# A nanobody against a thioredoxin-like fold protein

The surface this nanobody covers is made mostly of loops, with a few helix and strand residues alongside, and it mixes charged side chains with hydrophobic ones. It belongs to a thioredoxin-like fold domain-containing protein from Pseudomonadota.

Target sequence: MRYRARYAALLCLALSGAEPALSGQLHLATDLNQTGALSETRGIPIVLFFSTADCEYCEAVRTEFLNHITTDTDKTERALLREIRLDSVDQLVGFDRQQTTHAGFADRRGIELVPTIQFTDGRGTELEDQIVGLGTLGFYGAYLDRGIDRALDKLRNQIKD

Starting nanobody (VHH, 120 residues): QVQLVESGGGVVQPGRSLRLSCAASGFTYPISWSGWYRQAPGKQRELVASIHISSGSTNYADSVKGRFTISRDNSKNTMYLQMNSLKPEDTAVYYCATNPNLRGLVNLYWGQGTQVTVSS

The two are predicted to dock like this:
């Protein structure tokens, strides 16, 4: 009468797929329509990070710049960070509620080179020039910060109208 | 010159099998990822299967899981898609795609496509 039963006595409350977002944390995209609504409500841009597995520069961008894009304790969240994987068939709800995949979404946005960053509003419209590849290596963080700041300024102007 | 050449498409009856091949040549950097896309008339192109060269890890769209198998012969620089239990819904132009690792950048290259038609 001795079985090694592994309990999955999990209190798995049904997660609706929305996790509590830590400030400035990069998340793998699942629902860009919902992210878009958050962007509009908070008045902040979306940073789309396009990547693949086995991409050294994608890993460098993720670990050196995006995972550490946090606000100071006295600042508000500046952007919603979402990762799209060109090599993934994982399901994704697009900005317009279309069911798609990560690969399908990236293909439709014309992404042919990773790492790539796009700065968008809540409807997926690009607010600033994208960052393609690694660019000038020593200035990547500054380009990212400038892109976010300029995208924020454009959203502030749209709200005033 | 970078080239991807697909072969193995054709017209088959439902329930039958086809094997697609994609031969890669002219890359000056190692290939890190390969995949098969398809585009049916009037539909958006979709990724159906992929393989990561270093890990051997594979991914499949839900619509083809258990029926399609992606594989690679490293000695021939050739990727394959074994398509079993074919359905009319699998009718499409099939494209292979691959990316060389260009000093940590990943750029996607495409073949010209091969037609697969599944009809009675």
């Amino acid at each position: 009468m001795r079985y090694r039963a592994r309990y999955a006595a999990l209190l798995c409350l049904a997660l609706s797929g929305a996790e509590p977002a830590l400030s400035g944390q990069l998340h793998l995209a699942t629902d860009l329509n919902q992210t878009g609504a958050l962007s509009e409500t908070r008045g902040i841009p979306i940073v789309l990070f396009f990547s693949t597995a086995d991409c050294e520069y994608c890993e460098a961008v993720r670990t050196e710049f995006l995972n550490h894009i946090t606000t100071d304790t006295d600042k508000t969240e500046r952007a919603l960070l979402r990762e799209i994987r060109l090599d993934s068939v994982d399901q994704l709800v697009g900005f317009d509620r279309q069911q798609t995949t990560h690969a399908g979404f990236a293909d439709r946005r014309g992404i042919e080179l990773v790492p790539t960053i796009q700065f968008t509003d809540g409807r997926g419209t690009e607010l600033e020039d994208q960052i393609v590849g690694l660019g000038t290596l020593g200035f990547y963080g500054a380009y990212l910060d400038r892109g976010i700041d300029r995208a924020l300024d454009k959203l502030r102007n749209q709200i005033k109208d | 010159q970078v080239q991807l050449v697909e072969s193995g498409g054709g017209v088959v009856q439902p329930g039958r099998s086809l094997r697609l091949s994609c031969a890669a040549s002219g890359f000056t950097y190692p290939i890190s990822w390969s995949g098969w896309y398809r585009q049916a008339p009037g539909k958006q192109r979709e990724l159906v299967a992929s393989i990561h060269i270093s890990s051997g890890s594979t991914n499949y769209a839900d619509s083809v899981k258990g029926r399609f198998t992606i594989s690679r012969d490293n000695s021939k620089n050739t990727m394959y898609l074994q398509m079993n239990s074919l359905k009319p819904e699998d009718t499409a132009v099939y494209y292979c795609a691959t990316n060389p690792n260009l000093r940590g950048l990943v750029n996607l290259y495409w073949g010209q496509g091969t037609q697969v038609t599944v009809s009675s």

All structures and binding outcomes here are computed predictions, not measurements. Each trial alters the best design so far, called the incumbent, and is compared with it. Numbering is sequential along each chain and follows no antibody scheme. CDR1, CDR2 and CDR3 are the binder's variable loops.

## Trial 1: G104N

How does G104N, in CDR3, affect binding to the target? It sharply erodes predicted binding.

The binder's G104 makes a backbone-to-backbone hydrogen bond with target Y57, whereas the variant has no reliable placement. Glycine may permit a close approach or a backbone shape that asparagine cannot match. The starting design stays.

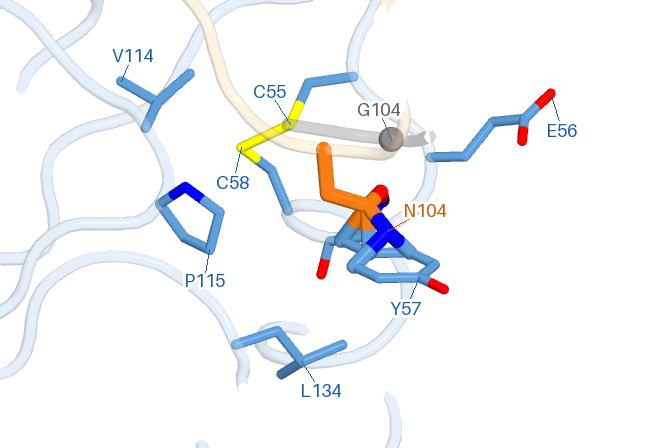
G104N near target E56, Y57 and L134, with the old side chain gray, the new one orange and target residues blue. Here and below, any dashes link polar atoms that lie close in one sampled model; the text goes by what most predictions agree on, which may be fewer bonds.

## Trial 2: W33R

Does W33R, in CDR1, raise binding? It doesn't; predicted binding falls steeply.

The binder's W33 rests against target D87. Arginine might seem a natural partner for that acid, but the modelled complex becomes uncertain, suggesting that the broad, rigid ring matters more here than an opposite charge. W33 is kept.

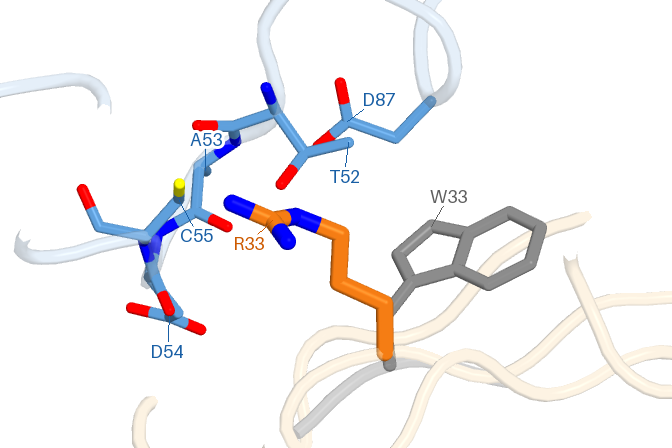
W33R, laid onto the earlier design's pose, near target T52, D54 and D87.

## Trial 3: N59T

Should the N59T variant, altered in CDR2, bind worse than the incumbent? No, it is expected to bind about as well.

Asparagine only grazes target D87 and V89. Threonine, which carries a methyl group, settles against V89, but the contact brings no evident benefit. The change is dropped.

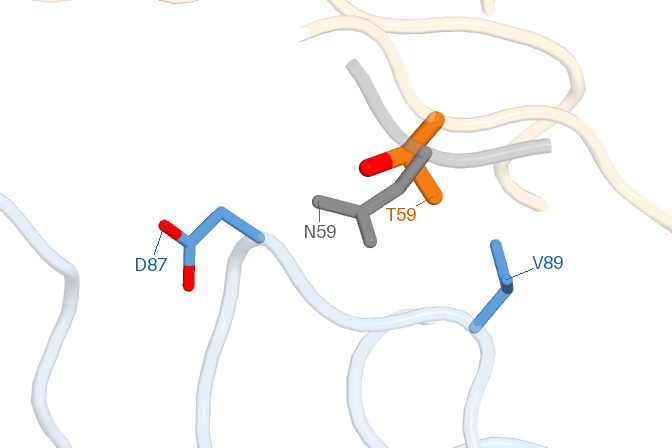
N59T beside target D87 and V89.

## Trial 4: N59I and G104L

What do N59I in CDR2 and G104L in CDR3 do to binding? Together they greatly weaken it in the prediction.

The variant cannot be placed with confidence, so the fate of the backbone bond to target Y57 is unknown. Trial 1 makes the loss of glycine the likelier cause, though neither change is tested alone. Both are discarded.

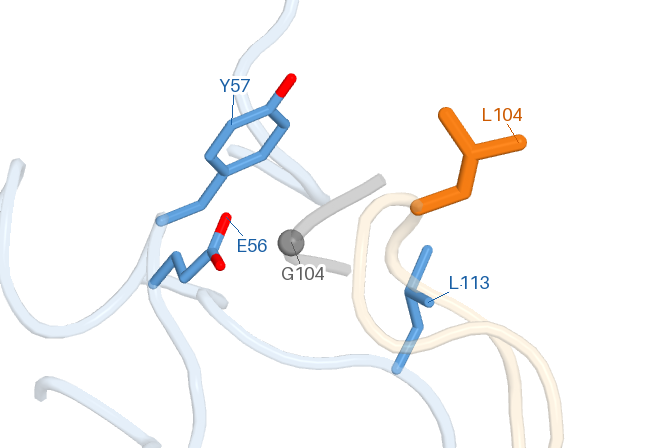
G104L, laid onto the earlier design's pose, near target E56, Y57 and L113.

## Trial 5: H52Y

Does H52Y, in CDR2, strengthen binding? No, it lowers predicted binding.

Histidine lies against target A53 and D87 and hydrogen-bonds to D54 and D87. The larger tyrosine may disturb this arrangement, but there is no dependable structure to show it. The starting design remains the incumbent.

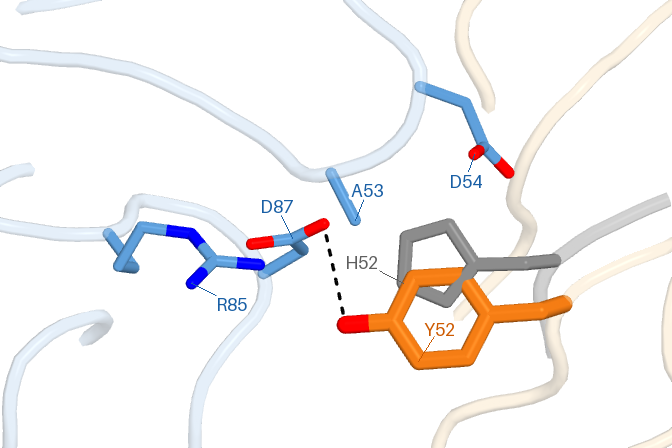
H52Y near target A53, D54, R85 and D87.

## Trial 6: N99L

How does N99L, in CDR3, alter binding? It boosts predicted binding.

Asparagine brushes target T52, and leucine only brushes T52 and D87. Elsewhere, binder L47 loses contact with target D87, binder H52 with target A53, and binder S54 loses its hydrogen bond to target D54. These contacts don't explain the gain; perhaps a nonpolar side chain helps seat the loop. N99L is carried forward.

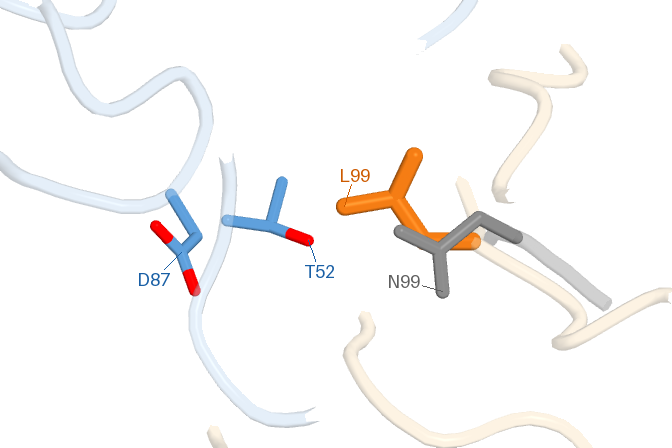
N99L with target T52 and D87.

## Trial 7: H52Y

With L99 in place, does H52Y raise binding? It doesn't; computed binding is flat.

Tyrosine keeps histidine's packing and hydrogen bond with target D87 and adds contact with A53, while binder N101 loses its bond to the target D54 backbone. The change that hurt in trial 5 is now tolerated, so its effect depends on the surrounding sequence. The incumbent is unchanged.

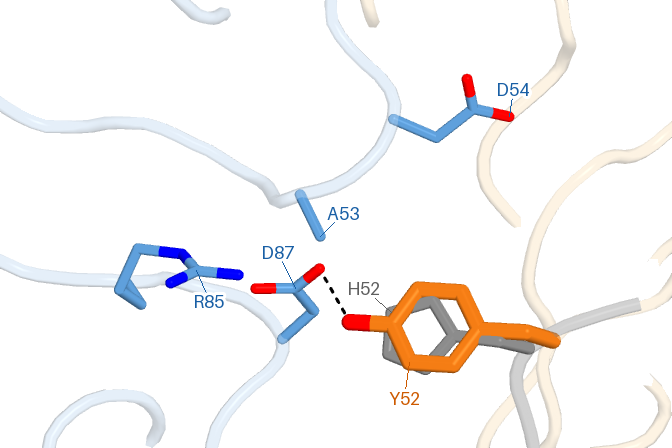
H52Y beside target A53, D54, R85 and D87.

## Trial 8: H52Y and N107R

Should pairing H52Y with N107R, in CDR3, give weaker binding than the incumbent's? No, the pair is predicted to bind better.

Tyrosine again meets target A53 and D87, and arginine lies against target L113, as asparagine does. Binder W33 gains a hydrogen bond to the target D87 backbone, and binder L99 now presses on target T52.

Since H52Y alone is neutral, N107R appears to make the difference, at least alongside tyrosine. Its long, flexible stem may suit the target leucine. Both changes are kept.

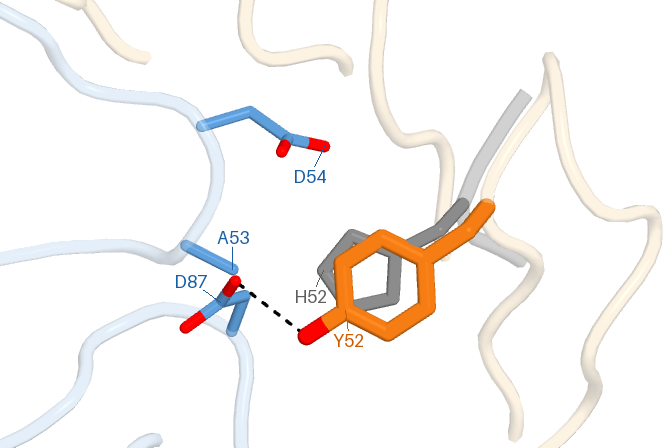
H52Y with target A53, D54 and D87.

## Trial 9: L105M

What effect does L105M, in CDR3, have on binding? It leaves predicted binding about where it is.

Methionine retains leucine's contacts with target Y57 and G133 and also reaches L113. Binder G104 gains a backbone bond with target E56, while binder R103 loses one to target Y57. The trade seems even, and L105 stays.

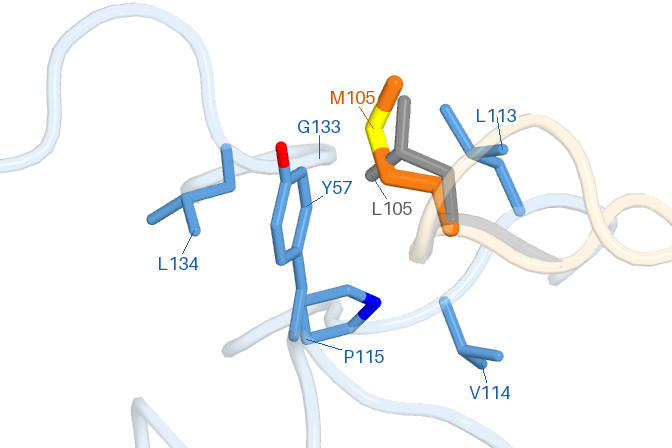
L105M among target Y57, L113 and G133.

## Trial 10: N101Y and L105G

Do the CDR3 changes N101Y and L105G improve binding? They don't; modelled binding holds level.

Tyrosine keeps asparagine's hydrogen bond to the target D54 backbone but loses the one to E56. Glycine gives up leucine's packing against target Y57 and G133. Binder G104 switches its backbone bond from target Y57 to L134, binder R103 loses its bond to Y57, and binder V106 stops packing against target V114.

Either these contacts are dispensable or the changes offset each other. Neither change is kept.

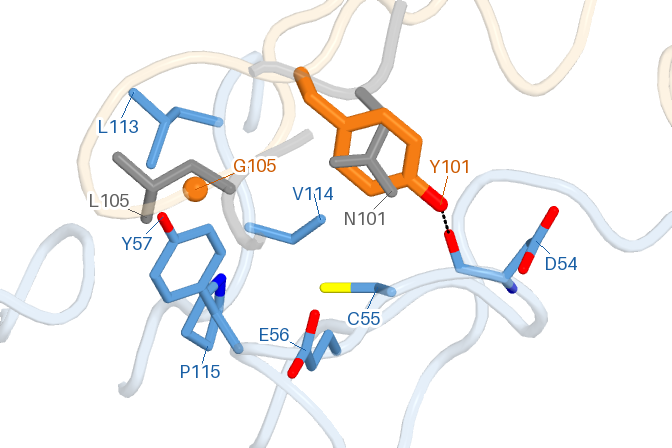
L105G and N101Y near target D54, E56, Y57 and V114.

## Trial 11: R107W

Should the R107W variant, altered in CDR3, bind worse than the incumbent? Yes, it is expected to bind worse.

Both side chains lie against target L113, and binder L105 now joins them, so the contacts don't account for the loss. Arginine's positive charge may be useful near target E112, although no salt bridge is modelled. R107 is retained.

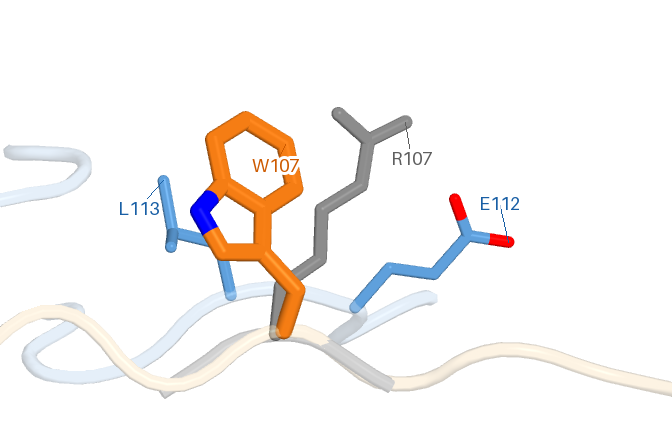
R107W beside target E112 and L113.

## Trial 12: Y52R

How does Y52R, in CDR2, affect binding? Predicted binding stays much the same.

Tyrosine's packing with target A53 and D87 and its hydrogen bond to D87 give way to salt bridges with D54 and D87. The cost of stripping water from these charges may cancel their attraction. Y52 stays.

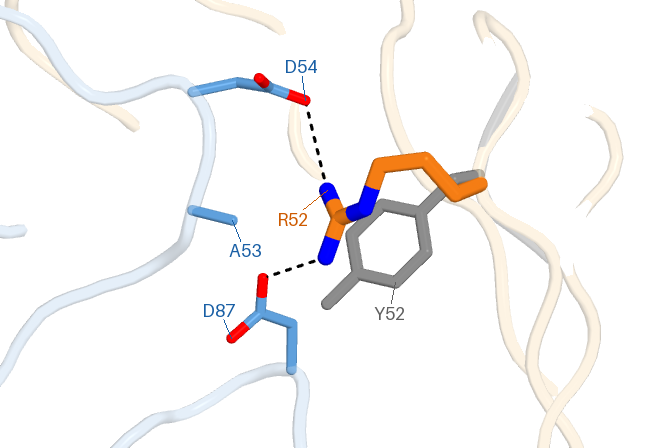
Y52R with target A53, D54 and D87.

## Trial 13: R103P

Does R103P, in CDR3, raise binding? It does, in the prediction.

Arginine's backbone hydrogen-bonds to target Y57, which proline only skims. Binder G104 trades its bond with the Y57 backbone for one with the target L134 backbone, while forming a different bond to Y57. Binder L105 shifts from target Y57 to L113, and binder N101 loses its bond to target D54.

Proline restricts the backbone and may steady the loop in a favorable shape. R103P joins the incumbent.

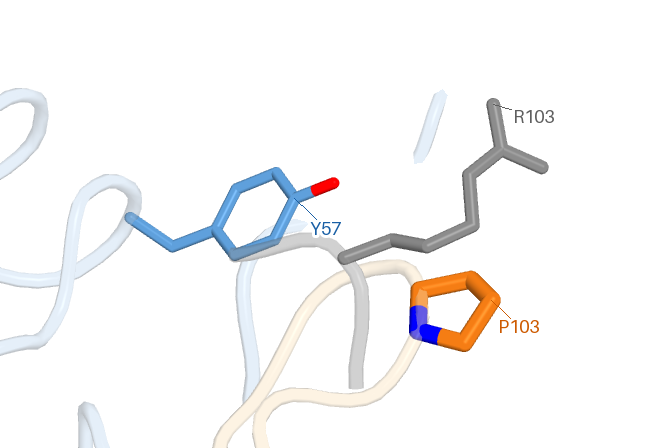
R103P next to target Y57.

## Trial 14: P100A

Should P100A, also in CDR3, leave the design binding worse than the incumbent? No, it is predicted to bind better.

Neither residue makes lasting contact with the target. Elsewhere, binder N101 regains its bond to the target D54 backbone, framework Q44 gains one to the backbone of the target's own G104, and binder S32 loses contact with target D54.

The effect is probably indirect, with alanine letting this part of the loop relax. The change is kept.

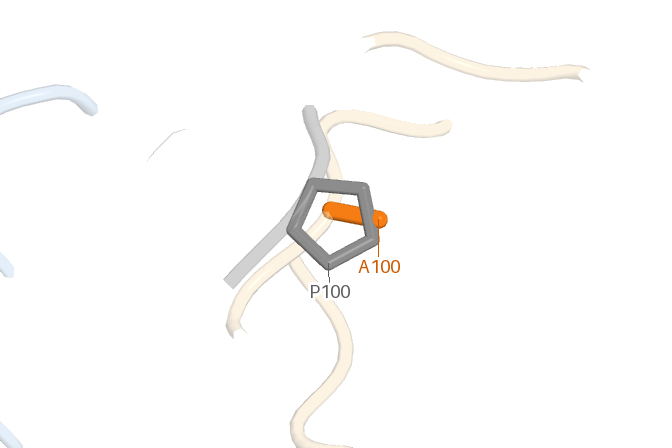
P100A, with no target residue close enough to be drawn.

## Trial 15: S50D

What does S50D, in CDR2, do to binding? It leaves computed binding essentially as is.

Serine scarcely reaches target D87, and aspartate only grazes D87 and V89, perhaps too lightly for the like charges to matter. Binder Q44 loses its bond to target G104 without evident cost. The change is not adopted.

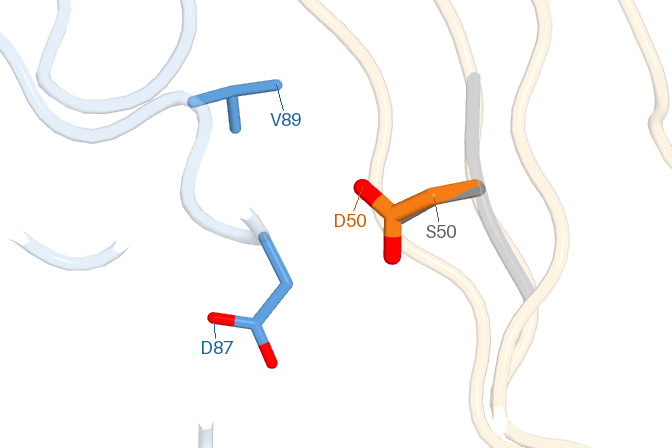
S50D near target D87 and V89.

## The resulting design

The best design comes from trial 14 and carries H52Y, N99L, P100A, R103P and N107R. It is predicted to bind far better than the start.

Final sequence: QVQLVESGGGVVQPGRSLRLSCAASGFTYPISWSGWYRQAPGKQRELVASIYISSGSTNYADSVKGRFTISRDNSKNTMYLQMNSLKPEDTAVYYCATLANLPGLVRLYWGQGTQVTVSS

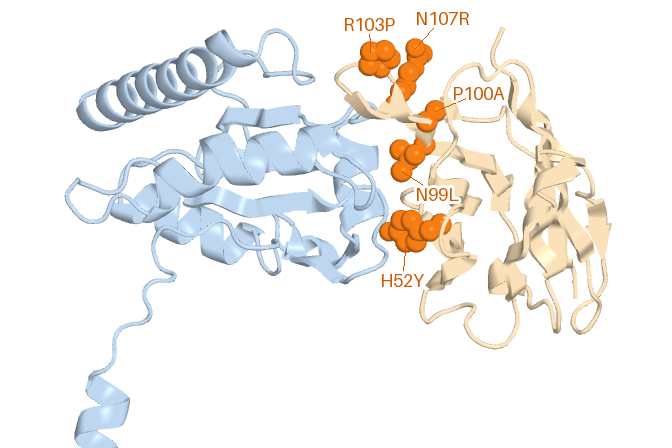
The whole final complex, with the target pale blue, the binder pale orange and side chains that differ from the start as orange spheres.

## What this target wants from a binder

The predictions favor a CDR3 that meets the target backbone to backbone: binder G104 with target L134, V106 with V114, and L108 with E112. Around these bonds, they prefer leucine at binder position 99, alanine at 100, proline at 103 and arginine at 107. Positions 100 and 103 hardly meet the target, so they probably act through loop shape.

Against target D87, the predictions favor tryptophan's broad ring at binder position 33. Once L99 is present, position 52 accepts histidine, tyrosine or arginine, all able to bond with that acid.

The binder's framework also takes part, with Q44 hydrogen-bonding to target Q98 and T100, positively charged R45 pairing with target D107, nonpolar L47 covering target V89 and A103, and W110 meeting target D107 and E112. These positions, like binder 106 and 108, are never varied, so their preferences are untested.

The predictions disfavor replacing the binder's G104, putting arginine at 33 or putting tryptophan at 107. They offer little reward for extra packing at 59 or 105, or for salt bridges at 52: more contacts alone are no assurance of stronger predicted binding.